# A helical minibinder against a bacterial DUF2892 domain-containing protein

The starting design is an 84-residue minibinder whose three helices lie against a largely hydrophobic face of its target, a bacterial DUF2892 domain-containing protein. All structures here are modelled, and every effect on binding is a prediction rather than a measurement.

Target: MSSIQQNSTHHDQADRVRRSTAQPVNQEIDRQTDENIRHFSGMGRSAILQRIDALDREWDVERVLEVNASSLAPSGLLLGLTANRKWFLLPGVVLPFLLQHGLQGWCPPLAILRRLGIRTRGEIDQEKYALLSALEQAPLNTHH

Starting binder: DEKKIEKFKEDLKEIMELAMDYLYGLVGFVKPENNHTPKEKSSENFREKAEEILDEDDKEEIKAWFERFEEIFEIIYEEFLKEF

This is the structural model for those sequences.
Amino acid sequence: MSSIQQNSTHHDQADRVRRSTAQPVNQEIDRQTDENIRHFSGMGRSAILQRIDALDREWDVERVLEVNASSLAPSGLLLGLTANRKWFLLPGVVLPFLLQHGLQGWCPPLAILRRLGIRTRGEIDQEKYALLSALEQAPLNTHH
Amino acid sequence: DEKKIEKFKEDLKEIMELAMDYLYGLVGFVKPENNHTPKEKSSENFREKAEEILDEDDKEEIKAWFERFEEIFEIIYEEFLKEF
Repeated sequence: MSSIQQNSTHHDQADRVRRSTAQPVNQEIDRQTDENIRHFSGMGRSAILQRIDALDREWDVERVLEVNASSLAPSGLLLGLTANRKWFLLPGVVLPFLLQHGLQGWCPPLAILRRLGIRTRGEIDQEKYALLSALEQAPLNTHH
Repeated sequence: DEKKIEKFKEDLKEIMELAMDYLYGLVGFVKPENNHTPKEKSSENFREKAEEILDEDDKEEIKAWFERFEEIFEIIYEEFLKEF
């Protein structure tokens, strides 16, 4: 097996969300990413490590959509069975949102999420890898 | 039946507003705190925030998606309600 499959999978996922996002929104996300890199790179080793840990905990747009759908769909199903059948519309809407997103990288909630600054894992990792590079160049503190 | 179609659209709108308010709350819960850019006082609910941040192309694309969704799902939803 070649590394082409790995690159293709990562490229398809990241490209579809960014391609589906208005360019000024992507540019603002990228601007904030660059500003964060400059800010934390100048603060020393401990701050860089703390930022990297925070980046590992940051929810990417995929996780937000998945948690949203997986919490609302069962709730709507339960309410549709026990209270009012109109609640079946809840899974009937959020599951097609998730399906549309999985197939084409866009769904109606994505427009809001991206403008609210929710990043893809690839965008988060871009900041993380830049900070890891800065960490390797930071002098080891020999004066502990 | 136009009356049944109108009830479907009312139910869909009600359910969608609730779902989007939930999503907006979820974003507020999980958005990272160490974004060093100061956050201004934000809108209180989804409708206000969506009007503030979406451009006309976004709104048109969302509207088109829901028009297709309503056409397809309306037929299924009416048959489902008819059985009950």

Binder helix 1 runs from target Lys86 and Trp87 past Asn68 to Trp59. Helix 2 covers target Ile112 and Leu116, while helix 3 meets target Phe97, Trp106 and Pro108. Salt bridges reach target Lys86 and Arg115. Each mutant below is made from, and compared with, the running best, initially this design.

## Around target Trp106, Pro109 and Ile112

In E61Y+Y77Q, binder Glu61 initially rests against target Trp106, and Tyr77 has no steady partner. The mutant is predicted to bind far worse. It cannot be placed reliably on the target, so contacts offer no explanation.

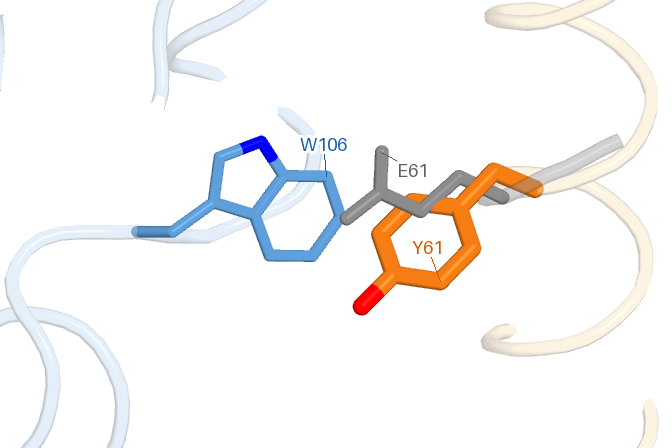
E61Y beside target Trp106, with the old side chain gray, the new one orange and the target blue. The close-ups each come from a single predicted structure, whose polar contacts are dashed; the text goes by what most predictions agree on, which may be fewer bonds.

L23V+E61Q shortens binder Leu23, which touches target Asn68, Pro109 and Leu113, and neutralizes Glu61 beside target Trp106. Predicted binding is about the same, and the starting design stays. Binder Val23 retains only Asn68, while Gln61 still meets Trp106, suggesting that the charge at 61 is dispensable.

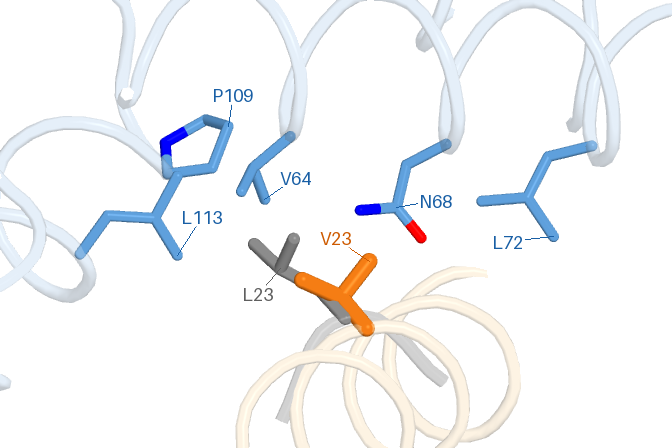
L23V among target Asn68, Pro109 and Leu113.

E14A+L54F removes binder Glu14's salt bridge to target Lys86 and enlarges Leu54, a loop residue against target Ala111 and Ile112. The modelled interaction gets much weaker. No dependable arrangement emerges; the lost charge pair or crowding by the ring could be responsible.

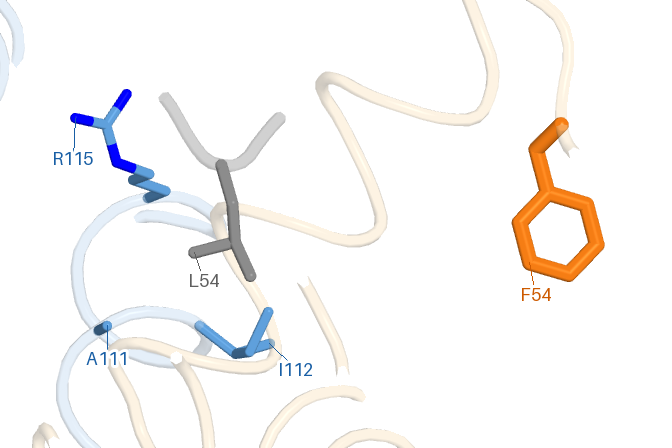
L54F, overlaid on the earlier design's pose, near target Ala111, Ile112 and Arg115.

L23K+F73I replaces binder Leu23, beside target Asn68, Pro109 and Leu113, and Phe73, against target Leu89. The result is a far poorer predicted binder, with uncertain placement. Burying lysine's charge in mostly nonpolar surroundings is a plausible cost, although the two changes are not separated.

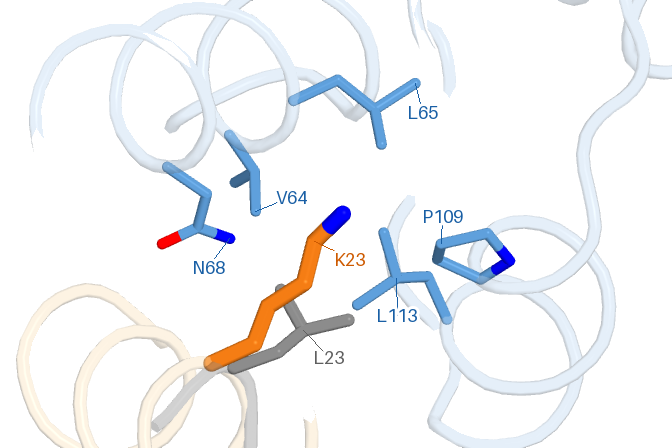
L23K near target Val64, Asn68, Pro109 and Leu113.

## Target Arg115 and the edges of the interface

F8Y+D58E+Y77R alters binder Phe8, which touches target Leu89, Asp58, which pairs with target Arg115, and the noncontacting Tyr77. This combination is expected to reduce affinity. Binder Glu58 keeps the salt bridge, but Tyr8 loses Leu89 and Arg77 finds no partner. The missing hydrophobic contact may contribute.

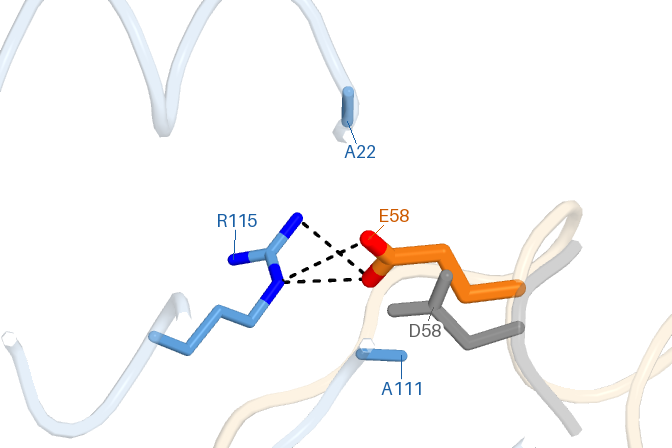
D58E with target Ala22, Ala111 and Arg115.

L26V+V27P+P32M affects the end of helix 1 and the following loop. Binder Leu26 touches target Asn68, Val27 meets target Leu116 and Ile118, and Pro32 makes no lasting contact. The changes are predicted to impair binding severely, and the complex has no clear geometry. Proline lacks a backbone amide hydrogen, so at 27 it may disrupt the helix.

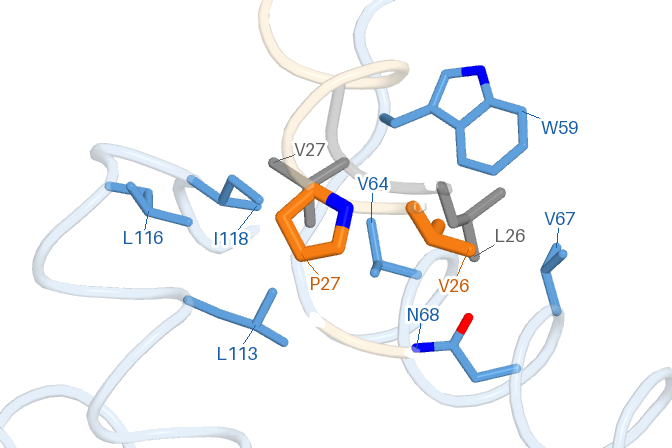
V27P and L26V near target Trp59, Asn68, Leu116 and Ile118.

I15V+E61W+W65F changes binder Ile15, against target Trp87, Leu89 and Leu90, and Glu61, beside target Trp106. It also replaces Trp65, which contacts target Phe97, Trp106 and Pro108 and hydrogen-bonds to Gln100. Predicted binding is far worse, with no reliable placement. Valine and phenylalanine offer less surface than the residues they replace, and phenylalanine cannot make that hydrogen bond; either loss could matter.

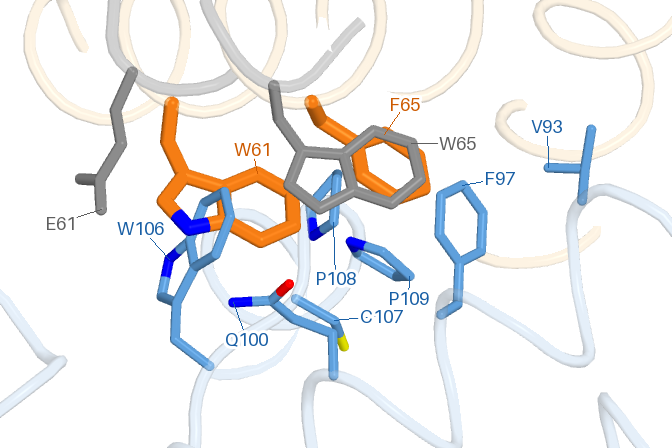
W65F and E61W, overlaid on the earlier design's pose, with target Phe97, Gln100, Trp106 and Pro108.

D58E+F73M lengthens binder Asp58, the partner of target Arg115, and swaps Phe73, against target Leu89, for a flexible chain. The modelled interaction gets much stronger, and this mutant becomes the running best. Binder Glu58 keeps the bridge and also reaches target Ala111, while Met73 only grazes Leu89. Elsewhere, binder Leu26 gains target Val64 and binder Phe46 gains target Pro109, though binder Met16 and Lys31 lose contacts. Glutamate's extra reach may help, but D58E also appears in a poorer predicted binder above, so its companions evidently matter.

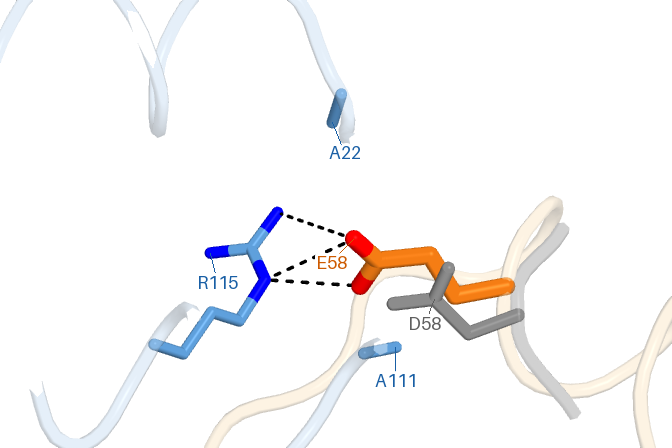
D58E beside target Ala111 and Arg115.

## From target Phe97 to Lys86

F29Y+F66L changes two binder phenylalanines, neither in steady contact with the target in the running best. The pair is predicted to improve binding and is carried forward. Binder Leu66 settles against target Phe97 and Pro108, as Phe66 does in the starting design, while Tyr29 stays unengaged. Binder Lys31 regains a hydrogen bond to the backbone of target Leu116. Leucine may fit this patch better, though an indirect effect of Tyr29 remains possible.

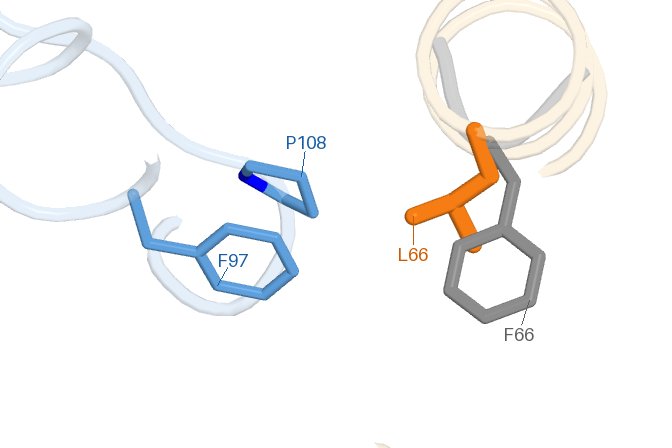
F66L with target Phe97 and Pro108.

W65Q+F69I replaces binder Trp65, set among target Phe97, Gln100, Trp106 and Pro108, and Phe69, over target Val93 and Pro96. These changes are expected to reduce affinity sharply. Binder Gln65 keeps only Trp106 and Pro108, losing the Gln100 hydrogen bond, and Ile69 touches Phe97 alone. Broad aromatic rings probably cover this surface better.

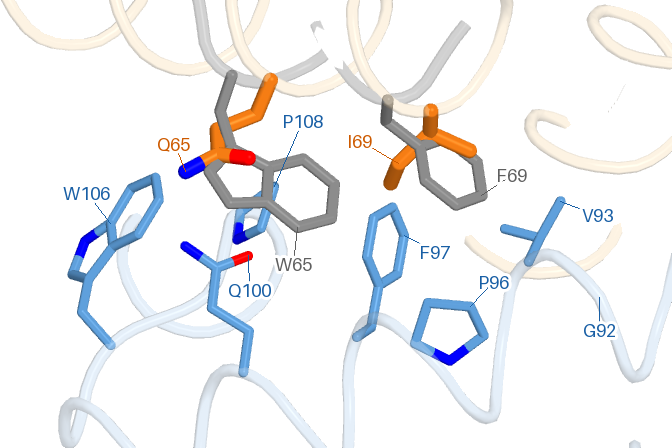
W65Q and F69I near target Val93, Pro96, Phe97, Gln100 and Trp106.

D11E+F46W enlarges binder Asp11, beside target Lys86, and Phe46, against target Pro109 and Ile112. Predicted affinity is essentially unchanged, and neither change is kept. Binder Glu11 still touches Lys86, Trp46 holds only Ile112, and some packing elsewhere is lost. The added bulk appears to buy nothing.

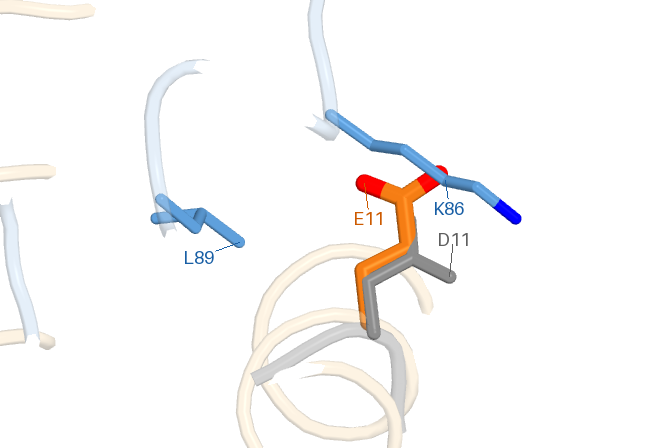
D11E with target Lys86 and Leu89.

F8L+K49D alters binder Phe8, on target Leu89, and Lys49, alongside target Ile112 and Leu116. This is a much poorer predicted binder, whose position on the target is unresolved. Both replacements shorten the nonpolar reach, and aspartate is also a weak helix former, so several causes are plausible.

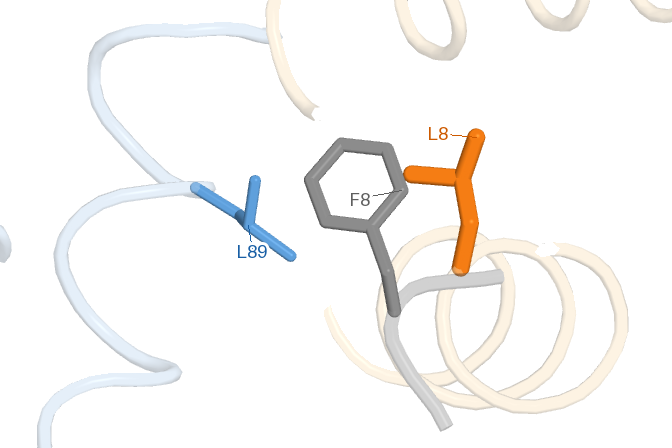
F8L beside target Leu89.

## Around target Asn68 and Leu90

Y22H+E61W+F84Q replaces binder Tyr22, which touches target Asn68 and Leu72 and hydrogen-bonds to Ser71. It also changes Glu61, beside target Trp106, and the noncontacting terminal Phe84. The set is expected to enhance affinity and joins the running best. Binder His22 hydrogen-bonds to Asn68 while keeping Leu72, the backbone of binder Leu23 also bonds to Asn68, and Trp61 lies against Trp106. Satisfying the asparagine's amide and pairing aromatic rings could both help. E61W is also part of an earlier mutant predicted to bind far worse, which suggests that its companions there carry the cost.

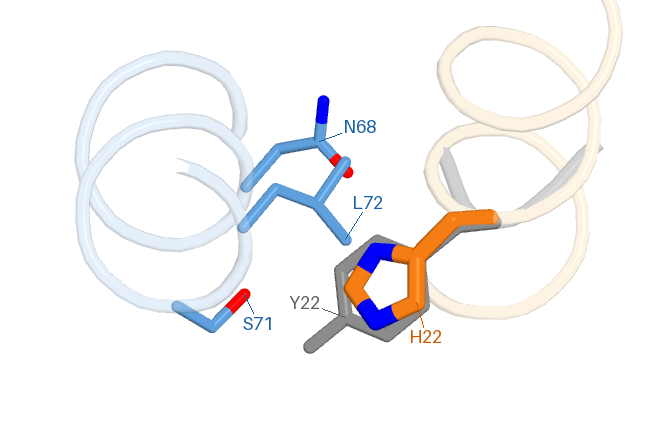
Y22H with target Asn68, Ser71 and Leu72.

In A19F+I62V+I72M, binder Ala19 starts in light contact with target Asn68, Leu72, Leu90 and Val94. Binder Ile62 brushes target Trp106, Pro108 and Ala111, and Ile72 has no steady partner. The mutant is predicted to bind far worse. Binder Phe19 reaches target Leu72, Val93, Val94, Phe97 and Pro109, but Val62 disengages, and the backbone bond from binder Leu23 to Asn68 disappears. The ring may wedge its neighbours out of place despite making contacts of its own.

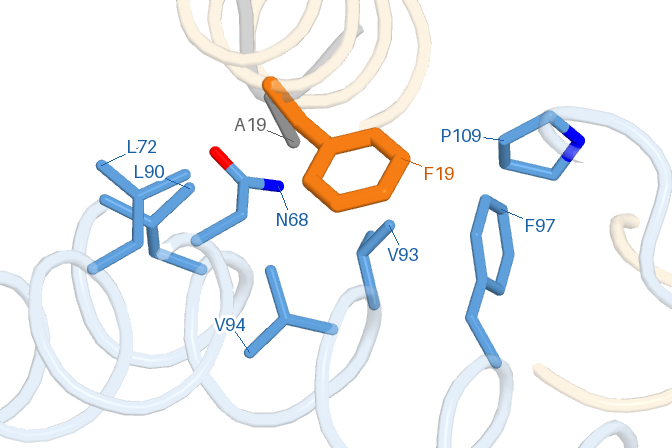
A19F among target Leu72, Val93, Val94, Phe97 and Pro109.

I15V+L23F+A50I trims binder Ile15, against target Trp87, Leu89 and Leu90. It enlarges binder Leu23, by target Asn68, Pro109 and Leu113, and Ala50, on target Ile112. The modelled interaction weakens greatly. All three positions keep their partners and Phe23 adds Ile112, yet binder Met20 loses target Phe97 and Pro109, and binder Leu12 loses Leu89. Crowding around Ile112 may shift helix 1.

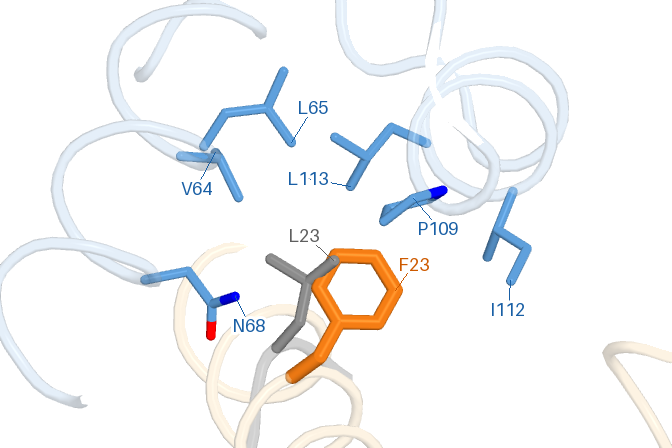
L23F near target Asn68, Pro109, Ile112 and Leu113.

I15V+W65F+F69A again trims binder Ile15 at the target's Trp87 patch. It also shrinks binder Trp65, against target Phe97, Gln100, Trp106 and Pro108, and Phe69, over target Val93, Pro96 and Phe97. Together they are predicted to impair binding heavily, leaving no trustworthy model of the complex. Lost hydrophobic surface is a likely reason, though no single change can be blamed.

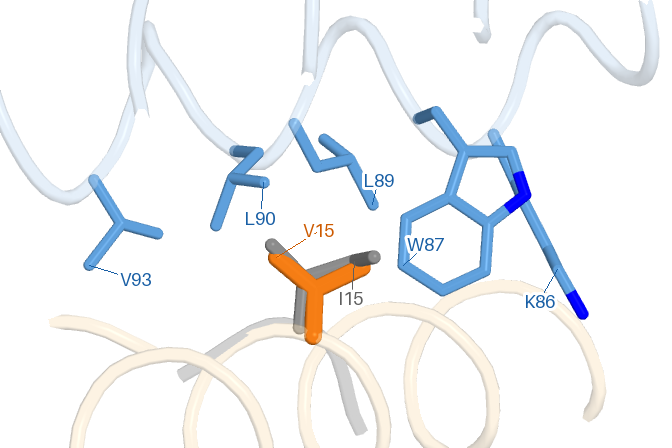
I15V with target Trp87, Leu89 and Leu90.

## The whole interface

The best design overall carries Y22H+F29Y+D58E+E61W+F66L+F73M+F84Q. It is predicted to bind far better than the start, with a confidently modelled interface.

Final binder: DEKKIEKFKEDLKEIMELAMDHLYGLVGYVKPENNHTPKEKSSENFREKAEEILDEDEKEWIKAWLERFEEIMEIIYEEFLKEQ

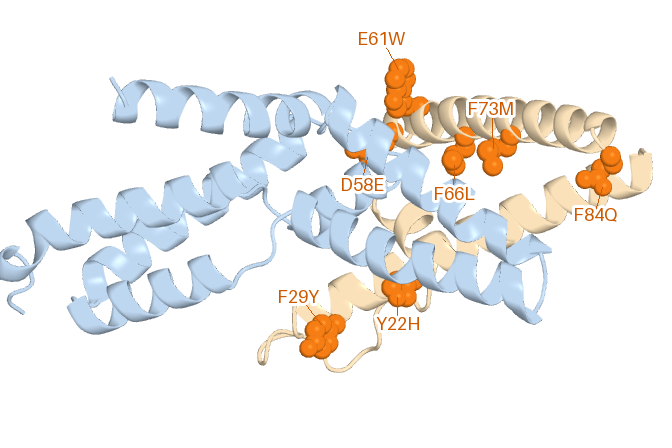
The final complex, with the target pale blue, the binder pale orange and side chains that differ from the start as orange spheres.

The predictions favor broad hydrophobic coverage with well-placed polar partners. On binder helix 3, that means aromatic Trp65 and Phe69 around target Phe97, accompanied by Leu66, with Trp61 against target Trp106. On helix 1, they favor keeping Phe8 and Ile15 near target Leu89, a small residue at 19, a modest aliphatic one at 23, and histidine at 22 to hydrogen-bond with target Asn68. At the edges, binder Glu14 pairs with target Lys86, and binder Asp55 and Glu58 with target Arg115.

The predictions disfavor mutants with smaller side chains at binder 65 and 69, extra bulk at 19, 23, 50 or 54, lysine at 23, aspartate at 49 or proline at 27. Because every mutant combines changes, each of these preferences is an inference.